This is a design review of a 63-residue minibinder against the target ZYRO0G01672p, from Saccharomycetaceae.

Target sequence: MGSSHHHHHHSSGAIIPPWIHVPDHSRFFVIKSSSLEHVKKSFYNGIWSSTFYGNKRLSEAYESLPQGAKIYLLFSVNASGRFCGVAEMSSNLREDLDTSIWGDNSRYRHAFKVRWIVVRDVHNRSLKQFLIPANDMKPVTNSRDTQEIPATISKSILKLFKYEQSEVQSFLDDDYS

Starting binder sequence: MTKEEFYAQFKASGHKNPLEYKEAYVDGLYKSGMPEELAADFDDEFMDALNEYYDDDDDDDDD

Every structure and every binding effect described here was computed; none was measured at the bench.

The first trial joined V26R, on the binder's helix 2, with D44A, on its helix 3. Computed against the best design so far, which was still the starting design, V26R + D44A came out negative for binding. V26 had made only slight contact with the target's R107, while D44 had formed a salt bridge with the target's R144. The model could not place the variant reliably, so its new contacts can't be read. A likely reason is charge: one swap set an arginine near an arginine, and the other removed an acid that had a basic partner. The pair can't be separated, and neither swap was kept.

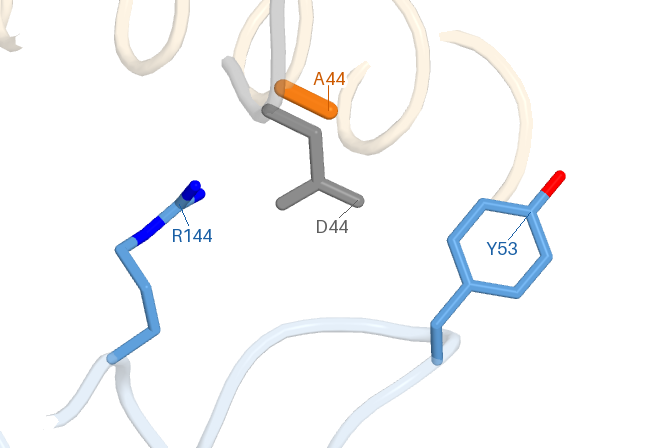
Close-up of D44A laid onto the earlier design's pose, with the old side chain in gray, the new one in orange and the target's Y53 and R144 in blue. In every panel, a dashed line is a polar contact in that particular model; some don't hold up in repeat predictions, and the text doesn't count them.

Next came E37L + D58W, both on the binder's helix 3. Predicted binding deteriorated versus the best design so far. E37 had rested against the target's F52, and D58 against the target's A79. The modelled complex was too uncertain to show what leucine and tryptophan did instead. Both swaps traded an acid for a bulky nonpolar or aromatic side chain, which may suit this polar, basic surface poorly, but the trial doesn't say which one did the harm. The starting design stayed in place.

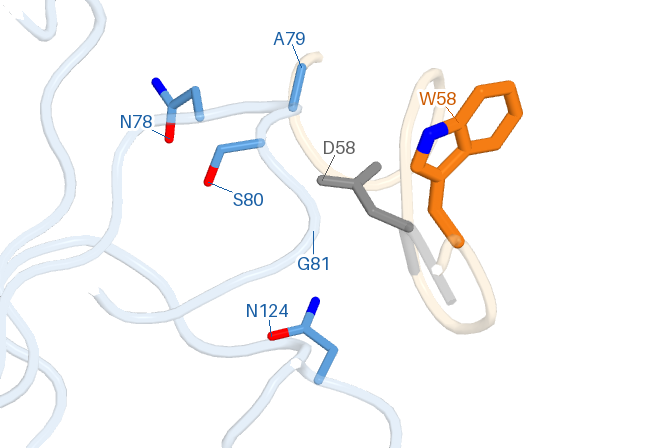
Close-up of D58W near the target's N78, A79, S80, G81 and N124.

E36N + D48E also sat on helix 3 of the binder. Together they weakened predicted binding to the target relative to the best design so far. E36 had packed against the target's F52, and D48 had held a salt bridge with the target's R144. No trustworthy pose came back. E36N gave up a negative charge, while D48E kept the charge and lengthened the side chain, so the loss of charge at 36 is one possible cause. The trial can't confirm it, and both swaps were dropped.

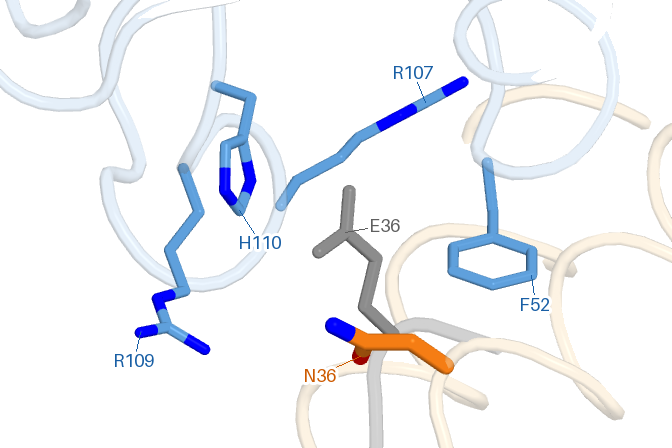
Close-up of E36N near the target's F52, R107, R109 and H110.

D48E returned in the following trial, this time beside K31S on helix 2. Computed K31S + D48E vs. the best design so far: negative for binding. K31 had no lasting contact with the target, whereas D48 had its salt bridge with the target's R144. The prediction again gave no dependable view of the new side chains. The extra length of glutamate may have disturbed a pairing that aspartate already made, but K31S was present too, so that stays a suspicion. Nothing was carried forward.

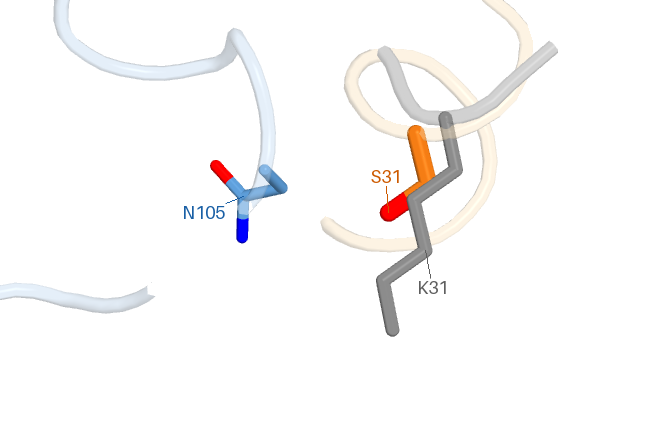
Close-up of K31S laid onto the earlier design's pose, near the target's N105.

M47Q, a single swap on the binder's helix 3, was then tried alone. Predicted binding improved over the best design so far. M47 had only grazed the target's N78 and R144; Q47 hydrogen-bonded to N78 and packed against R144. The likely reason is that a polar amide suits these polar neighbors better than methionine does. The binder also shifted in its modelled pose. K22 gained a hydrogen bond to the target's S34, D43 packed on T51, and the side chain of N51 bonded to the backbone of S143, while the salt bridges from D27 to R107 and from D44 to R144 were lost. M47Q was kept, and later trials built on it.

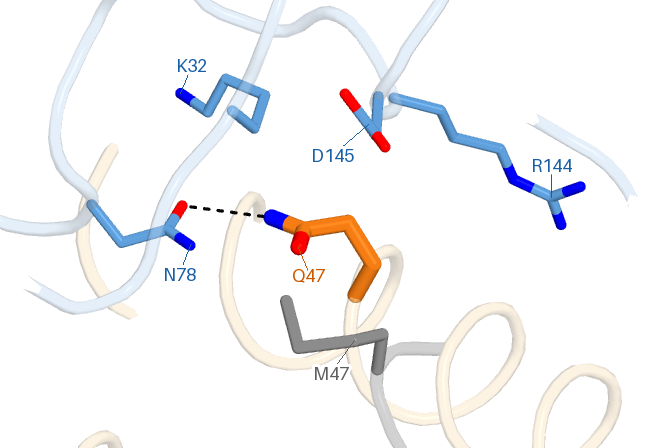
Close-up of M47Q near the target's K32, N78, R144 and D145.

N51T + E52P changed two neighbors on helix 3 of the binder. The pair weakened predicted binding by a wide margin against the best design so far. N51 had packed on the target's N142 and hydrogen-bonded to the backbone of S143; E52 had no steady partner. The variant's pose could not be trusted. Proline is known to disrupt helices, which may be reason enough for so large a drop, and it leaves the effect of N51T unknown. The M47Q design remained the base.

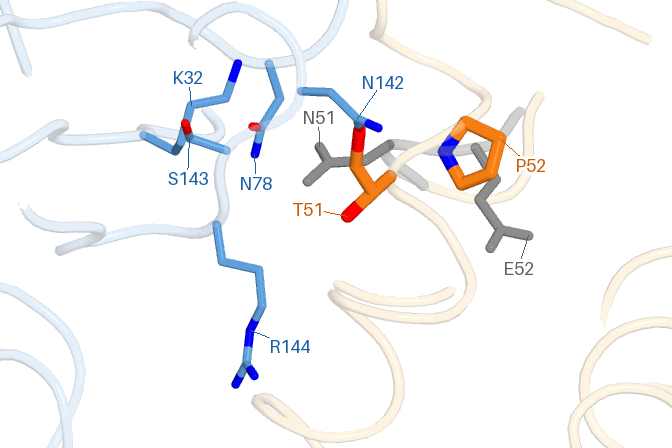
Close-up of N51T and E52P near the target's K32, N78, N142, S143 and R144.

F10W, on the binder's helix 1, was paired with A40S, on helix 3. Computed F10W + A40S vs. the best design so far: positive for binding. Position 10 had no steady contact with the target before or after. A40 had packed on the target's Y53; S40 packed on both F52 and Y53, hydrogen-bonded to T51, and reached the backbone of F52 and Y53 with its side chain. The small hydroxyl probably helped by adding polar contacts without much bulk, though F10W can't be ruled out as a contributor. Elsewhere, the backbone of D44 bonded to the target's R144, and N51 bonded to N142. Both swaps were carried forward.

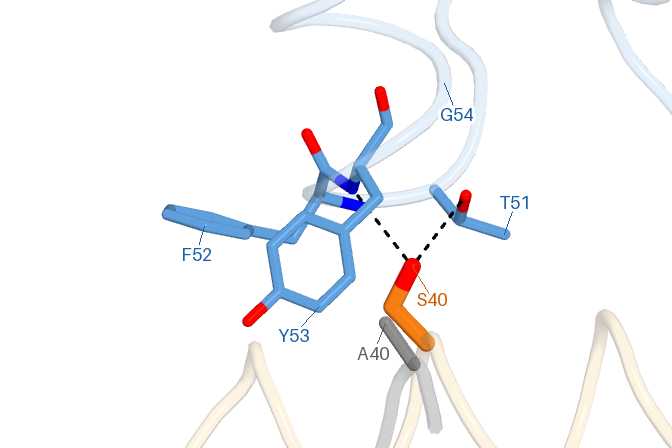
Close-up of A40S near the target's T51, F52, Y53 and G54.

K22Q, on helix 2, and D44L, on helix 3, were tried together. Predicted binding deteriorated sharply versus the best design so far. K22 had hydrogen-bonded to the target's S34 while sitting close to R107, a like charge. D44 had a salt bridge with the target's R57, along with packing and a backbone hydrogen bond to R144. The new pose was not reliable. Leucine can't pair with an arginine, which plausibly accounts for part of the loss; the share due to K22Q is unknown. The pair was left out.

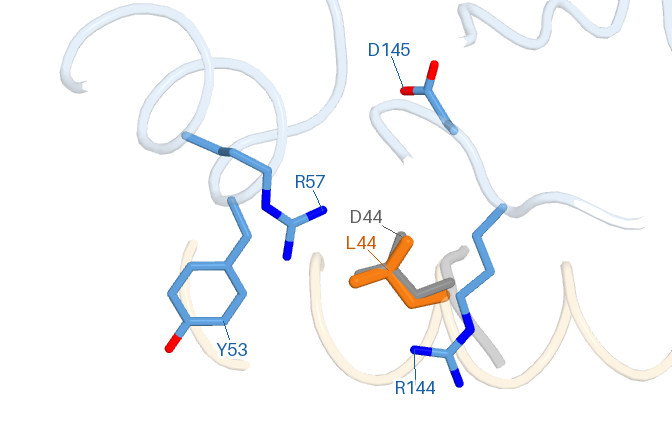
Close-up of D44L near the target's Y53, R57, R144 and D145.

E36I tested position 36 of helix 3 by itself. The swap weakened predicted binding to the target by a large amount compared with the best design so far. Both the old glutamate and the new isoleucine packed on the target's F52, so that contact survived. The one recorded loss was the backbone hydrogen bond from the binder's D44 to the target's R144. Losing a negative charge near the target's R109 may have mattered, but the contacts don't fully explain so large a fall. E36 stayed.

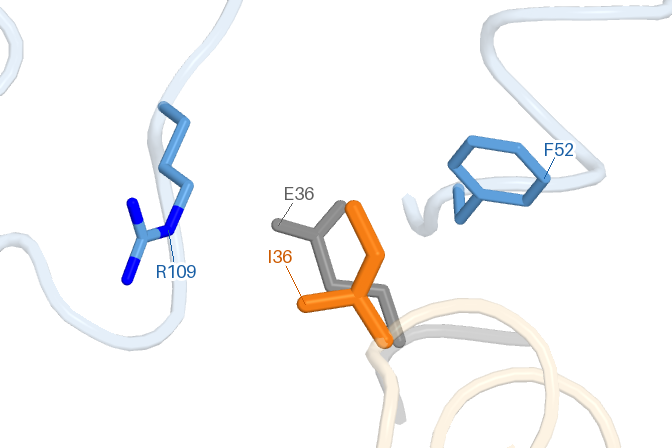
Close-up of E36I near the target's F52 and R109.

D44Q, also a lone swap on helix 3, gave a computed result that was strongly negative for binding against the best design so far. D44 had its salt bridge with the target's R57 and its contacts with R144; Q44 touched only T51 and R144, and lightly. N51 also lost its hydrogen bond to N142, and the binder's D27 came near the target's D104, an unfavorable pairing of like charges. Glutamine is polar but uncharged, so it can't replace the salt bridge, which is the likeliest reason. D44 was retained.

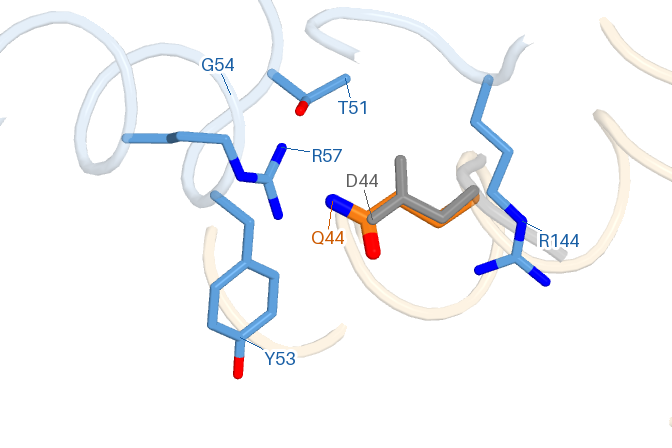
Close-up of D44Q near the target's T51, Y53, G54, R57 and R144.

Q47D + N51D put two new acids on the binder's helix 3. Predicted binding fell far below that of the best design so far. Q47 had packed on the target's K32 and R144 and hydrogen-bonded to N78; N51 had bonded to N142 and to the backbone of S143. No pose could be relied on afterward. Acids near K32 and R144 might have been expected to help, so charge alone doesn't explain this result. The two amides remained.

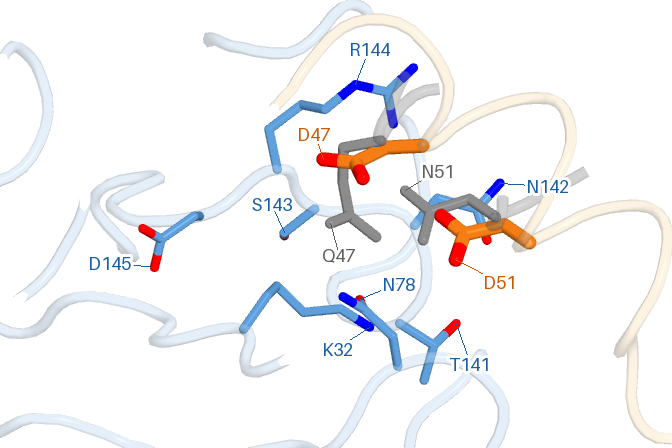
Close-up of N51D and Q47D near the target's K32, N78, T141, N142, S143, R144 and D145.

E45D + L50H followed, both on helix 3 of the binder. Together they greatly weakened predicted binding relative to the best design so far. Neither original residue had done much at the interface: E45 brushed the target's R144, and L50 brushed N78. The model gave no dependable pose, and such light contacts don't account for the size of the drop. Neither swap was adopted.

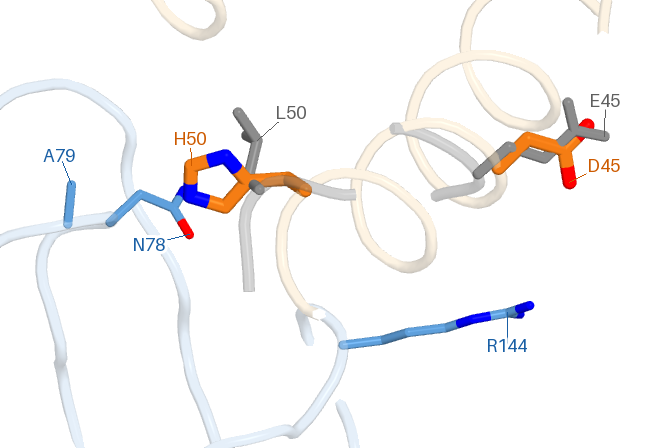
Close-up of L50H and E45D near the target's N78, A79 and R144.

Q47L tested position 47 alone. Computed against the best design so far, it was heavily negative for binding. The glutamine had packed on the target's K32 and R144 and hydrogen-bonded to N78. The leucine variant had no trustworthy pose, but leucine's side chain can't hydrogen-bond, which probably cost it the link to N78. Q47 was kept.

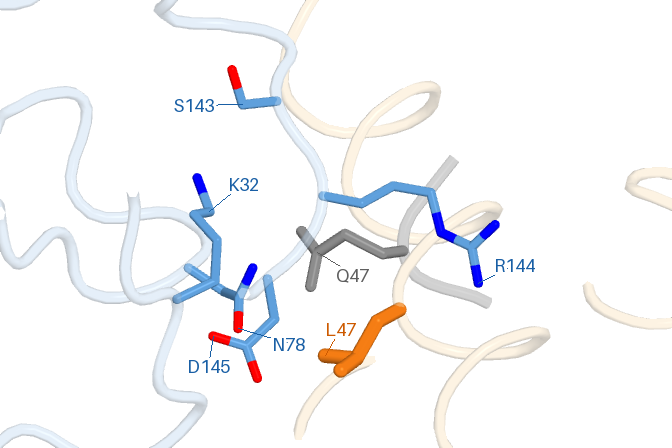
Close-up of Q47L near the target's K32, N78, S143, R144 and D145.

D60E lay near the end of the binder's helix 3. Predicted binding held about steady versus the best design so far. Neither the aspartate nor the glutamate made a steady contact with the target, and the charge was unchanged, so a flat result is unsurprising. The swap was not carried forward.

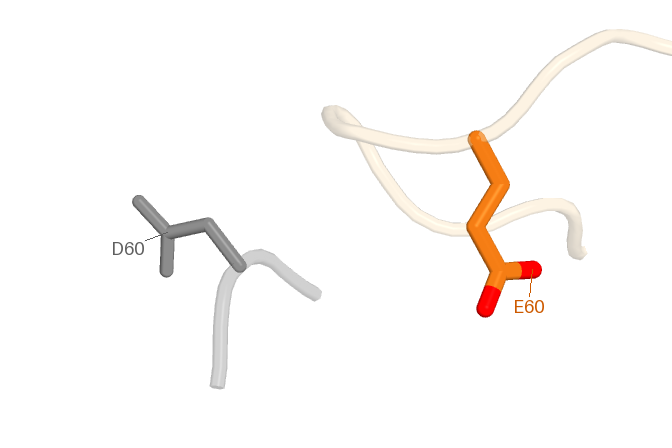
Close-up of D60E, with the old binder laid onto the new pose and no target residue close enough to be drawn.

L19T, on helix 2, was combined with N51W, on helix 3. The pair weakened predicted binding to the target severely against the best design so far. L19 had packed on the target's S34 and N78, and N51 had held its hydrogen bonds to N142 and the backbone of S143. The new pose was unreliable. Tryptophan is much larger than asparagine and lacks its amide, a plausible problem at 51, but L19T also cut back a nonpolar contact. Both originals stayed.

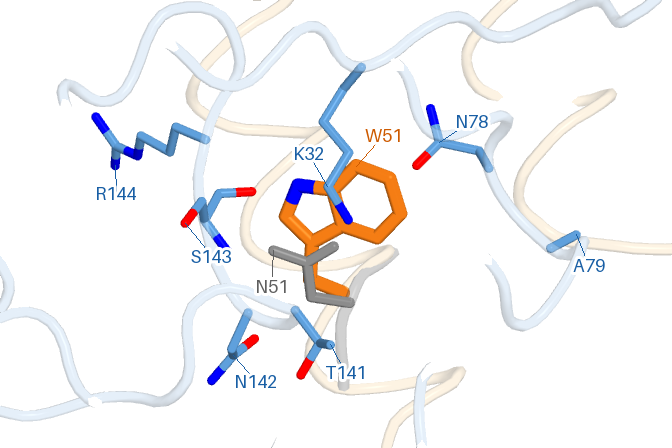
Close-up of N51W laid onto the earlier design's pose, near the target's K32, N78, A79, T141, N142, S143 and R144.

N51L was tried with D60E, the swap that had made little difference alone. Computed N51L + D60E vs. the best design so far: negative for binding. L51 still packed on the target's N142, and on S143 and R144 as well, but the hydrogen bonds from N51 were gone. Q47 lost its contacts with K32 and N78 and bonded to the backbone of D145 instead, and D44 lost its backbone bond to R144. Leucine offered contact without polar pairing, which probably explains the decline. The design was left as it was.

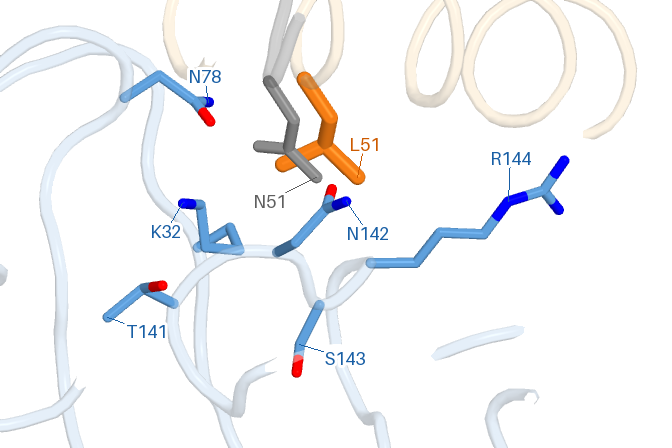
Close-up of N51L near the target's K32, N78, T141, N142, S143 and R144.

N51A then changed position 51 with nothing else altered. Predicted binding deteriorated strongly versus the best design so far. A51 kept some packing on the target's N142 but lost both hydrogen bonds. Q47 again lost K32 and N78, and K22 lost S34. New contacts, such as a hydrogen bond from E37 to the target's Y53, did not make up for this. The missing amide is the likely cause, so N51 was retained.

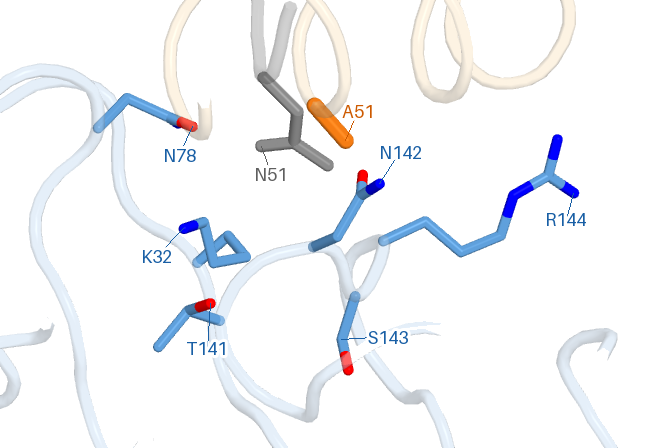
Close-up of N51A near the target's K32, N78, T141, N142, S143 and R144.

D43E + E52D exchanged one acid for another at two places on the binder's helix 3. The pair strengthened predicted binding to the target over the best design so far. D43 had packed on the target's T51; E43 kept that contact and added a salt bridge with R107. D52 made only a faint contact with N142, where E52 had made none that lasted. The longer acid at 43 probably helped by reaching a basic partner, though the two swaps were never separated. Both were carried forward.

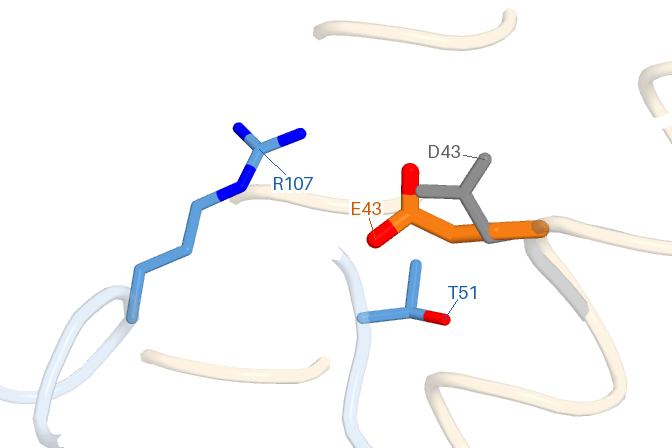
Close-up of D43E near the target's T51 and R107.

Q47S + N51Q altered both amide positions of helix 3. Computed against the best design so far, the result was sharply negative for binding. S47 still packed on the target's R144 but lost K32 and N78. Q51 made only light contact with N142, S143 and R144, where N51 had hydrogen-bonded to K32, N142 and the backbone of S143. The pose moved, and D44 lost both its salt bridge with R57 and its backbone bond to R144. Side-chain size probably mattered, with serine shorter than glutamine and glutamine longer than asparagine. Neither swap was kept.

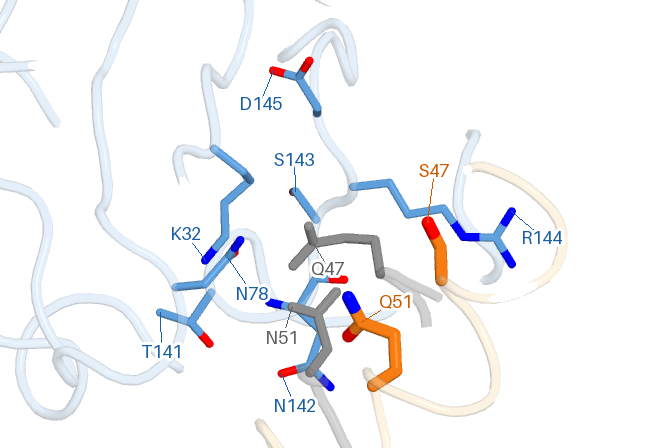
Close-up of N51Q and Q47S near the target's K32, N78, T141, N142, S143, R144 and D145.

The best design overall was therefore the one carrying M47Q, F10W, A40S, D43E and E52D, with predicted binding far better than the starting design's.

Final binder sequence: MTKEEFYAQWKASGHKNPLEYKEAYVDGLYKSGMPEELASDFEDEFQDALNDYYDDDDDDDDD

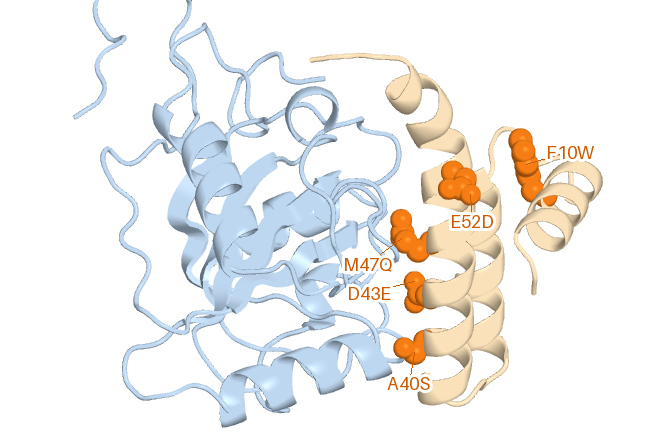
The whole final complex, with the target in pale blue, the binder in pale orange and the side chains that differ from the start as orange spheres.

What the predictions favor for this target is a binder whose third helix carries matched polar and acidic side chains, supported by the second. Position 47 wants glutamine, which meets the target's N78, K32 and R144; leucine alone failed there, and aspartate and serine failed in company. Position 51 wants asparagine, for N142, K32 and the backbone of S143. Alanine alone was much worse, and all five other replacements lost in combinations, so neither packing nor a longer amide appears to be enough.

Acids suit the places that face the target's arginines. D44 is the best supported, since even glutamine was far worse. Glutamate at 43 looks useful against R107, although it arrived with E52D. E36 should stay acidic, as isoleucine failed alone, though the contacts only partly show why. Keeping D48 opposite R144 is sensible but less certain, because glutamate was tried there only alongside other swaps. Position 40 seems to want something small and polar beside T51, F52 and Y53, with the caveat that A40S came with F10W.

On helix 2, L19, K22, E23 and Y30 all touch the target in the final model. L19 and K22 were changed only in losing pairs, and E23 and Y30 were never tested, so the safer course is to leave them alone. The main things to avoid are nonpolar replacements at 36, 44, 47 and 51, and proline within helix 3, though proline was tried only once and in a pair. Position 60 appears free to vary between acids, and offers little to gain.